# Nanobody variants against a pyridoxamine 5'-phosphate oxidase N-terminal domain-containing protein

The target was a pyridoxamine 5'-phosphate oxidase N-terminal domain-containing protein: MKHDELLQFLRRYRLAVQASVTPDGAPQAAVVGFAVSDELEIVFDTVESTRKYGNLRADPRVALVVGWDDAITAQIEGVADFPTGSELEHIRACYFTAYPDGRDRLAWPGITHVRVRPAWIRYSDFTQDPPHIEELTL

The starting nanobody, numbered sequentially along its chain, was: EVKLVESGGGLVQPGGSLRLSCAASGFTSGELWNGWYRQTPGKQRDLVADIFDDGGTNYGDSVKGRFTISRDNTKNTVYLQMNSLKPEDTAVYYCAAIALDDRLYLYWGQGTQVTVSS

Here is the predicted structure of the unmutated complex.
């Protein structure tokens, strides 16, 4: 699968399940609203008081699932960071394209934006026989 | 076999400086991410600083402005320059890495003690 095809798939969705780990290695997951850049970077907002923020600040490893209701799904594994300055403005612009109301949330205490840089992506289409599965290493 | 080896820890007076080194071997495609953690007895490990393969860096609030993470690709070594050290910086410091070609497997060094004492 080419990057453009994967990008088109991801952009059909507004929600992902993201997973992070506690310092003791226990898995935790939550739904996030996300956007995806032309470079396949995933962006979501969160609040610093959340468990996911604390987890990702201590261990940047993150997994995401996008798509689950049409027998087509993408699994994403990557690392999270918390851009500042001009990089923050770039990821915010990406996020606000998908979530214009995210501009209103800038006033929320502790609002932050997380960038996930994928290291591995698996696209799985089980509507085909045999299933169509493609992997990208980035 | 991937291996991370820390060095440079020791005893230093408040206000002093140390430079920690993390020498890496066995990475075939390089490292996506390198981090320095620290841990005090009875507490969880804290991510102090990290650096990505594109040179991007992040720092914990308590060390921002005092610590600098850097990487020398010719020596395959990551450094943590620690300036203006405080007693609160006393901890075991661990280096960690994620390989470019090993998905999200997190490699750890064995740790080096830093003690800041008046």
């Amino acid at each position: 699968m080419k990057h453009d095809e994967l990008l088109q798939f991801l952009r059909r969705y507004r929600l992902a399940v993201q997973a992070s780990v506690t310092p003791d290695g226990a898995p935790q997951a939550a739904v996030v609203g996300f956007a995806v850049s032309d470079e396949l970077e995933i962006v979501f907002d969160t609040v610093e008081s959340t468990r996911k923020y604390g987890n990702l600040r201590a261990d940047p490893r993150v997994a995401l699932v996008v798509g689950w209701d049409d027998a087509i799904t993408a699994q994403i594994e990557g690392v999270a960071d918390f851009p500042t300055g001009s990089e923050l403005e770039h990821i915010r612009a990406c996020y606000f394209t998908a979530y214009p109301d995210g501009r209103d949330r800038l006033a929320w205490p502790g609002i932050t934006h997380v960038r996930v840089r994928p290291a591995w992506i698996r696209y799985s289409d089980f509507t085909q026989d045999p299933p169509h599965i493609e992997e990208l290493t980035l | 076999e991937v291996k991370l080896v820390e060095s440079g820890g020791g005893l230093v007076q408040p206000g002093g400086s140390l430079r920690l080194s993390c020498a890496a071997s066995g990475f075939t495609s390089g490292e996506l991410w390198n981090g320095w953690y620290r841990q005090t007895p009875g507490k969880q490990r804290d991510l102090v600083a990290d650096i990505f393969d594109d040179g991007g860096t992040n720092y914990g609030d308590s060390v921002k402005g005092r610590f600098t993470i850097s990487r020398d690709n010719t020596k395959n070594t990551v450094y943590l320059q620690m300036n203006s050290l405080k007693p609160e910086d006393t901890a075991v410091y661990y280096c960690a890495a994620i390989a470019l070609d090993d998905r999200l497997y997190l490699y750890w060094g064995q740790g080096t003690q830093v003690t800041v004492s008046s």

All structures and outcomes below were predicted by computation, and none was checked in the laboratory.

## CDR2 and the surface around target R117

The first design made two replacements in CDR2, F52Y+D53G. In the starting binder, which served as the baseline, F52 lay against target V79, D81 and R117, and D53 formed a salt bridge with that same arginine. The bottom line on F52Y+D53G was much poorer predicted binding.

The variant could not be placed reliably on the target. The added hydroxyl may have crowded the interface, or glycine may have cost a charge pair and loosened the loop, but the two effects could not be separated.

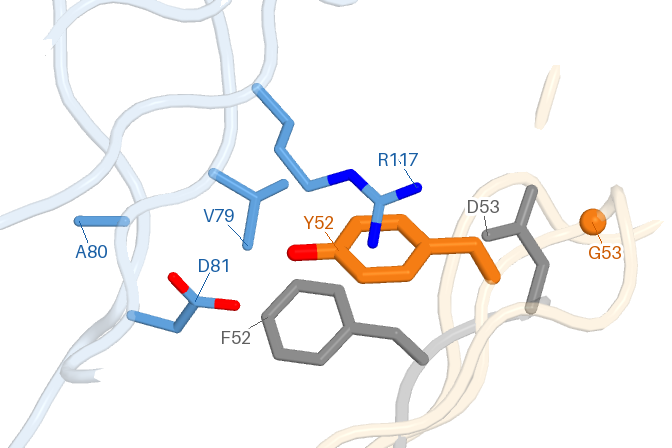
F52Y+D53G beside target V79, A80, D81 and R117, with old side chains in gray, new ones in orange and target residues in blue. Dashes in these pictures mark polar contacts in a single prediction; the discussion ignores those that don't recur across predictions.

The second design, F52D, changed only the ring that covered target V79, D81 and R117. This variant was predicted to bind less strongly than the baseline. No dependable binding position emerged. Aspartate probably failed to cover the valine while bringing negative charge close to target D81.

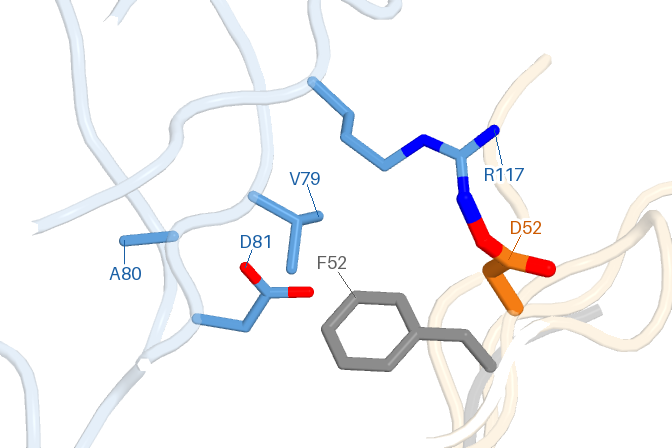
F52D beside target V79, A80, D81 and R117.

Next came E31I+G56S, in CDR1 and CDR2 respectively. Neither original residue had a consistent target contact. In this binder, E31I+G56S boosted predicted binding, and the design became the baseline.

S56 formed a hydrogen bond to target R117, while I31 still had no regular partner. Elsewhere, binder W33 gained contact with target V79, and binder N58 hydrogen-bonded to target D81. Binder Y37 traded its hydrogen bond to the backbone of target A58 for packing against that residue, while binder L47 and Y59 lost their respective contacts with target A58 and R57. The small serine hydroxyl plausibly helped by reaching the arginine, although neither replacement was tried alone.

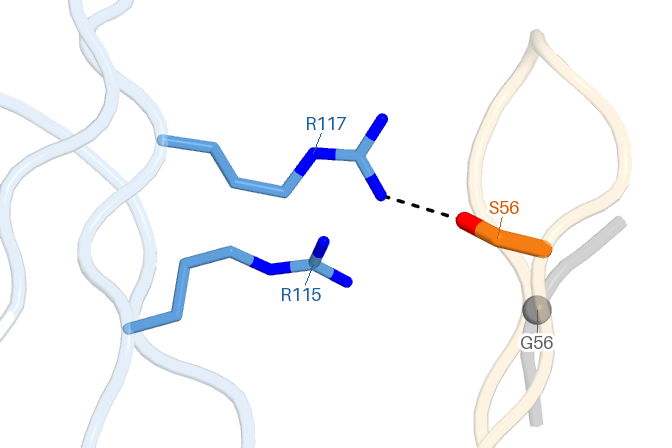
G56S beside target R115 and R117.

D53S replaced a CDR2 aspartate that, in the new baseline, no longer held a persistent target contact. In the presence of D53S, modelled binding appeared diminished. Serine found no partner either, so direct contacts did not explain the loss.

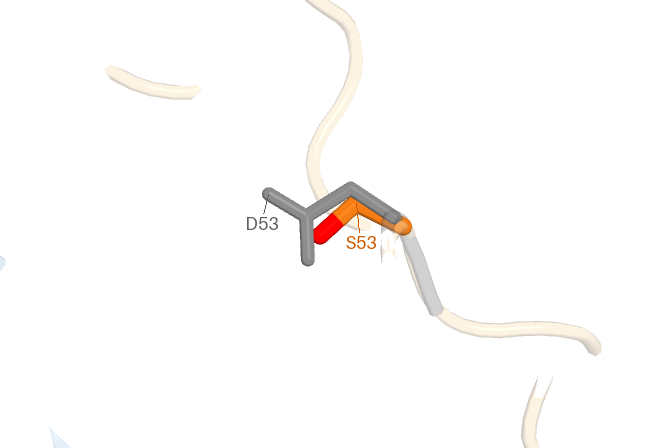
D53S, with no target residue near enough to be drawn.

N58Y replaced the CDR2 asparagine that rested against target D81 and hydrogen-bonded to it. With N58Y, the predicted complex seemed more loosely bound.

The tyrosine lay against target R57 instead, and the binder shifted. Binder L32, Y37 and D53 recovered their starting contacts, but W33 left target V79, and both F52 and S56 lost their hold on target R117. The large ring probably could not fit where the short amide had met D81.

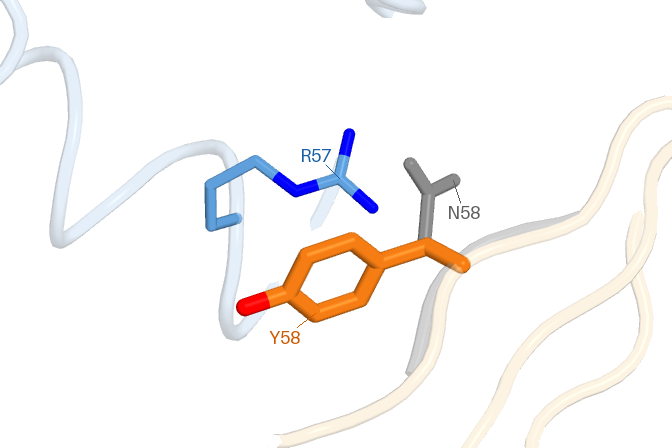
N58Y beside target R57, with the old binder superimposed on the new pose.

D54E added one methylene to a CDR2 side chain that formed a salt bridge with target R117. For D54E, the prediction came down to poorer binding. Glutamate kept the salt bridge, which suggested that charge alone was not enough. The longer, more flexible side chain may have paired with the arginine less favorably.

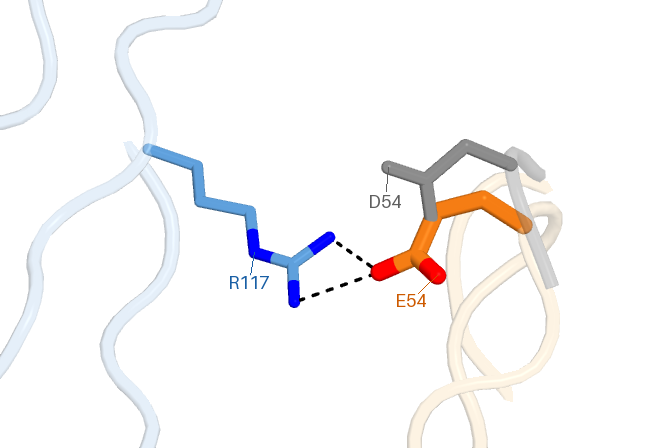
D54E beside target R117.

## CDR1 and CDR2 at target V79

L32Q changed a CDR1 leucine that only grazed target V79 and A119 in the baseline. The L32Q variant was expected to bind far less strongly than that baseline.

Its placement on the target was uncertain, and the leucine's light contacts hardly accounted for so large an effect. A polar amide may have suited this nonpolar spot poorly, or leucine may have supported the shape of CDR1.

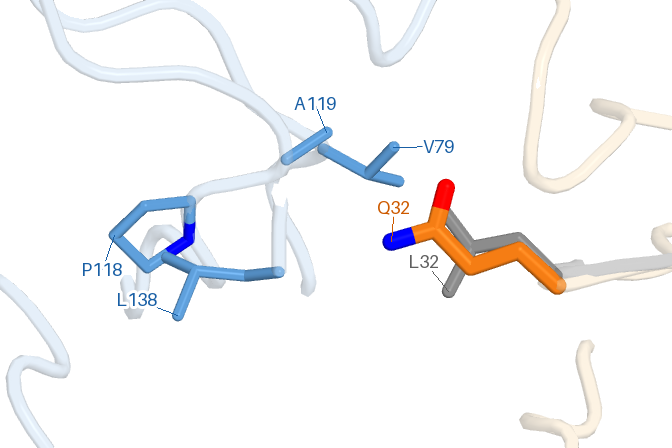
L32Q beside target V79, P118, A119 and L138.

L32D+F52P replaced the same leucine together with the ring lying on target V79, D81 and R117. In this binder, the pair sharply reduced computed binding.

No trustworthy complex was obtained. Aspartate put a charge beside nonpolar groups, while proline removed the aromatic surface and restricted the CDR2 backbone. Either could have been responsible.

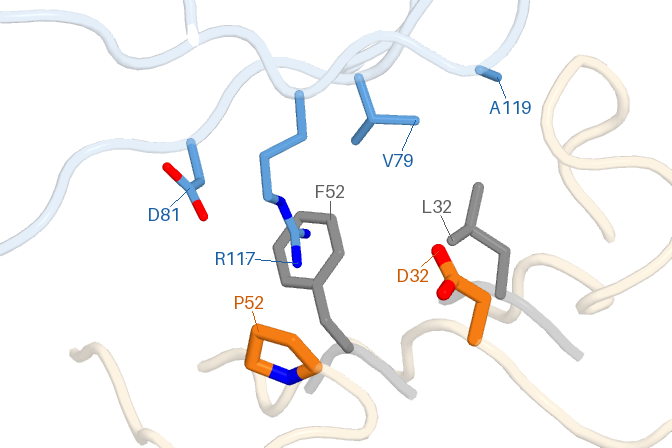
L32D+F52P beside target V79, D81, R117 and A119.

F52D was then made on the baseline carrying E31I+G56S, where F52 still touched target V79, D81 and R117. In its presence, predicted binding appeared greatly diminished. The binder again had no well-defined position. Any attraction between aspartate and target R117 apparently could not replace the packing of a broad ring.

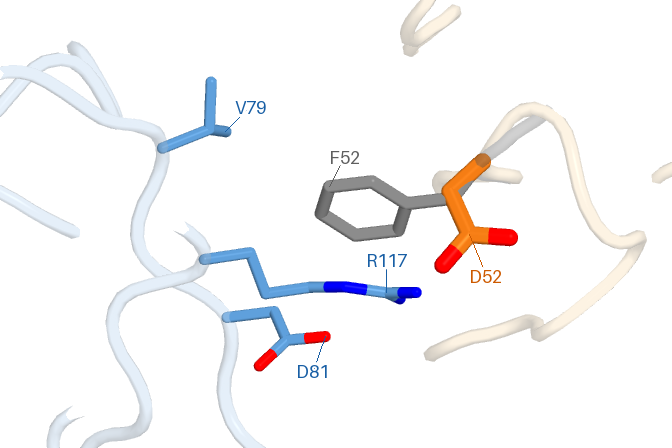
F52D beside target V79, D81 and R117, with the variant superimposed on the earlier design's pose.

## CDR3 and the surface around target R61

N58R+L104I combined replacements in CDR2 and CDR3. Binder N58 had hydrogen-bonded to target D81, while binder L104 had nestled against target R61, E77, G78 and A119, with a backbone hydrogen bond to R61. With N58R+L104I, the modelled complex seemed much more loosely bound.

The new contacts could not be assigned with confidence. Arginine may have been too long for the asparagine's site, and isoleucine, which branches closer to the backbone, may have fitted the leucine's site badly. Their separate contributions remained unknown.

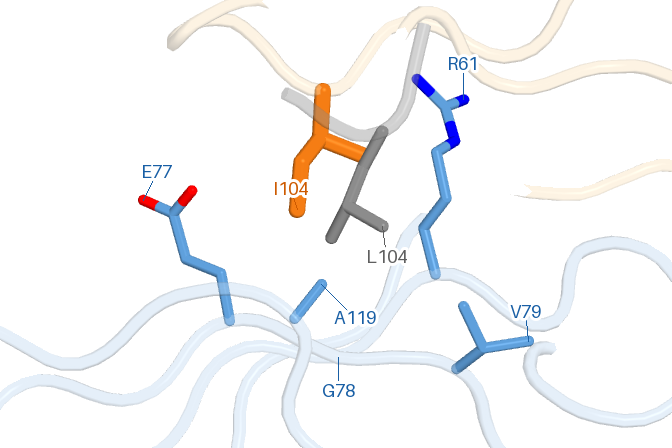
L104I beside target R61, E77, G78, V79 and A119.

Y105Q replaced a CDR3 tyrosine that just brushed target R61. The bottom line on Y105Q was greatly improved predicted binding, and it joined E31I+G56S in the baseline.

Glutamine made no lasting target contact, although binder framework residue L47 now rested on target F82. Contacts at position 105 did not explain the gain. Removing a bulky ring may have let CDR3, or the whole binder, settle more favorably.

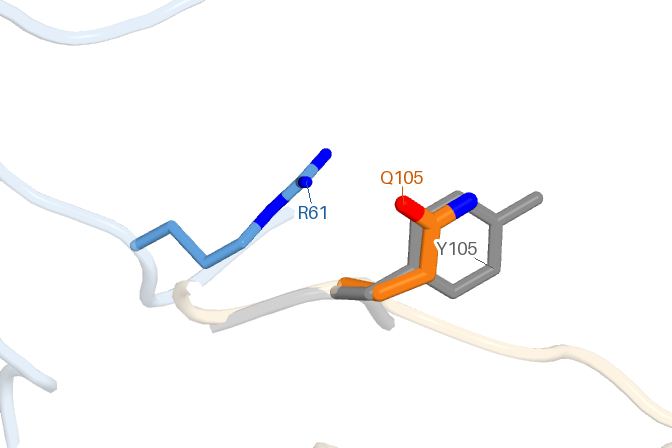
Y105Q beside target R61.

A99L+Q105G changed two CDR3 residues, neither of which consistently touched the target. In this binder, A99L+Q105G reduced predicted binding by a wide margin.

L99 found no regular partner, G105 lightly touched target R61, and binder L106 gained contact with target D59. The added contacts therefore did not mean a better design. Leucine might have crowded the loop, or glycine might have made it too flexible.

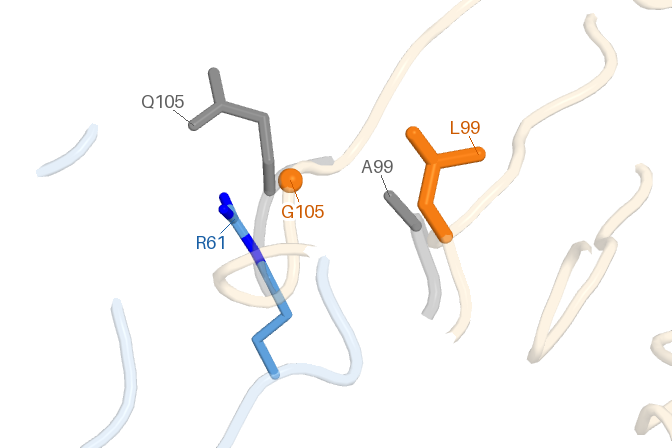
A99L+Q105G beside target R61.

## The aromatic side chains near target P60 and V79

F52D was also made on the baseline containing Y105Q, where the ring again covered target V79, D81 and R117. In the presence of F52D, computed binding appeared severely diminished. The variant had no reliable bound arrangement. Across three backgrounds, the results pointed to a need for nonpolar packing here that aspartate could not meet.

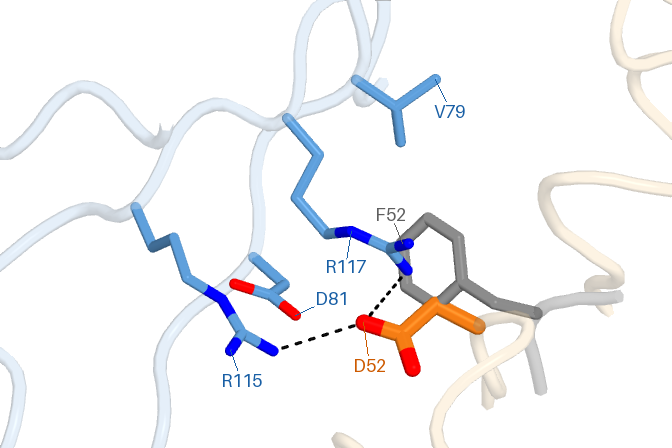
F52D beside target V79, D81, R115 and R117.

W33E replaced the CDR1 tryptophan that spanned target P60 and V79. With W33E, the complex was predicted to be more loosely bound.

Glutamate held no stable contact with the target. Binder L47 gained a hydrogen bond from backbone to backbone with target R57, and binder D61 came near the similarly charged target E48. The likeliest cost was the loss of a broad ring over two nonpolar residues, perhaps compounded by that repulsion.

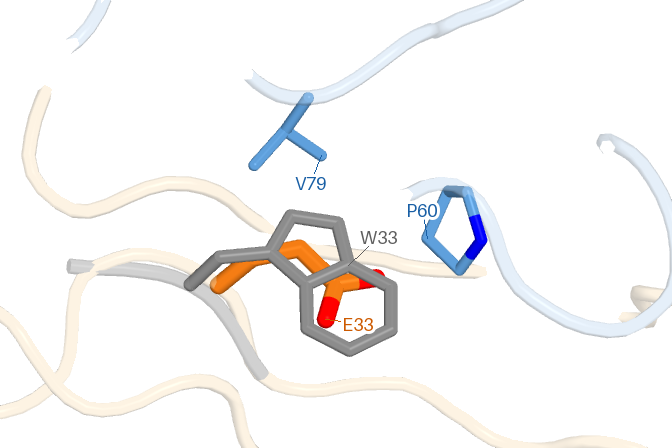
W33E beside target P60 and V79.

## The loops near target A119 and W120

L32I+R103L altered both CDR1 and CDR3. Binder L32 had skimmed target V79 and A119, while binder R103 had formed a salt bridge with target E77 and leaned on target W120. The variant was predicted to bind far less strongly than the baseline.

I32 kept the same light contacts, but L103 held neither of the arginine's partners. Binder Q44 also lost its contacts with target G54 and A58, and binder L47 lost a backbone hydrogen bond to target R57. Losing the arginine's charge and reach was a plausible cause, though a contribution from L32I could not be excluded.

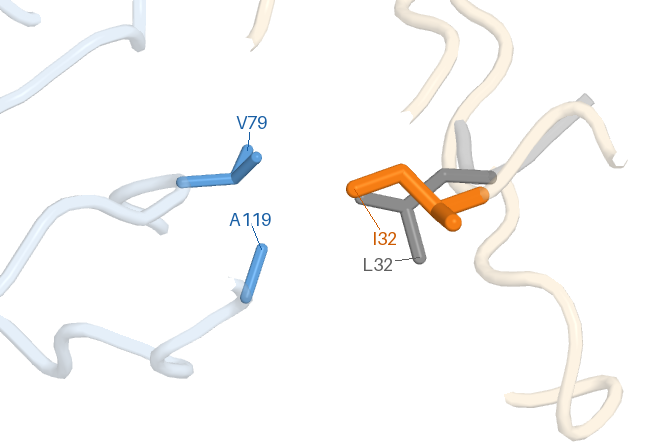
L32I beside target V79 and A119.

D102P replaced a CDR3 aspartate that had no sustained target contact. In this binder, D102P boosted modelled binding and was kept.

Proline had no regular partner either, but neighboring R103 gained packing against target A119. By restricting the backbone, proline may have held the arginine in a useful position. Removing a negative charge beside it may also have helped.

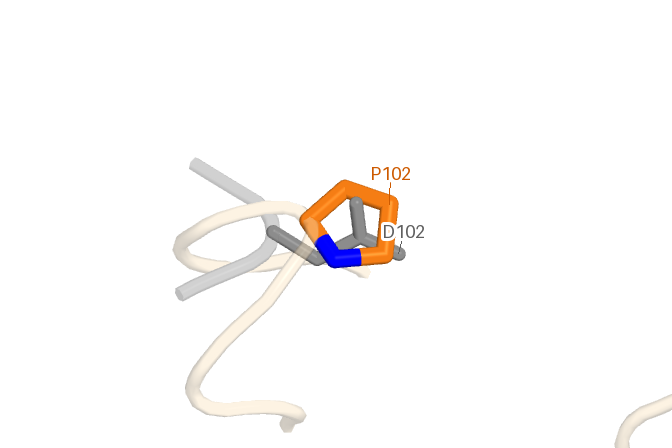
D102P, with no target residue within drawing distance.

## The whole interface

The best design carried E31I+G56S+D102P+Y105Q. It ranked far above the starting binder, and its interface was predicted with confidence.

Its sequence was: EVKLVESGGGLVQPGGSLRLSCAASGFTSGILWNGWYRQTPGKQRDLVADIFDDGSTNYGDSVKGRFTISRDNTKNTVYLQMNSLKPEDTAVYYCAAIALDPRLQLYWGQGTQVTVSS

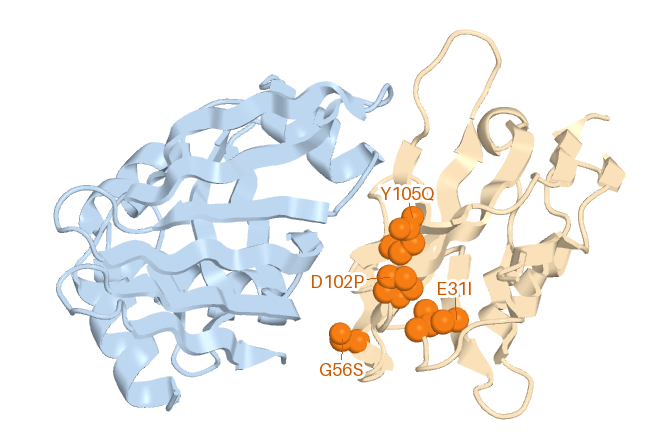
The final complex, with the target in pale blue, the binder in pale orange and side chains that differ from the start as orange spheres.

The predictions favored a binder that covered target P60 and V79 with aromatic side chains, W33 and F52, with nonpolar L32 close by. Beside that patch they favored short polar groups: binder D54 and S56 at target R117, and binder N58 at target D81. Aspartate was also preferred to serine at binder position 53.

In CDR3, the favored design used the long, positive R103 against target E77 and W120, and the aliphatic I98, L104 and L106 around target R61, although none of these was varied alone. Proline at binder position 102 and glutamine at 105 were preferred without steadily touching the target, possibly through their effects on loop shape.

The predictions argued against acidic replacements for the binder's two aromatic residues at 33 and 52, a polar side chain at 32, and longer or bulkier side chains at 54 and 58, even when the charge was preserved.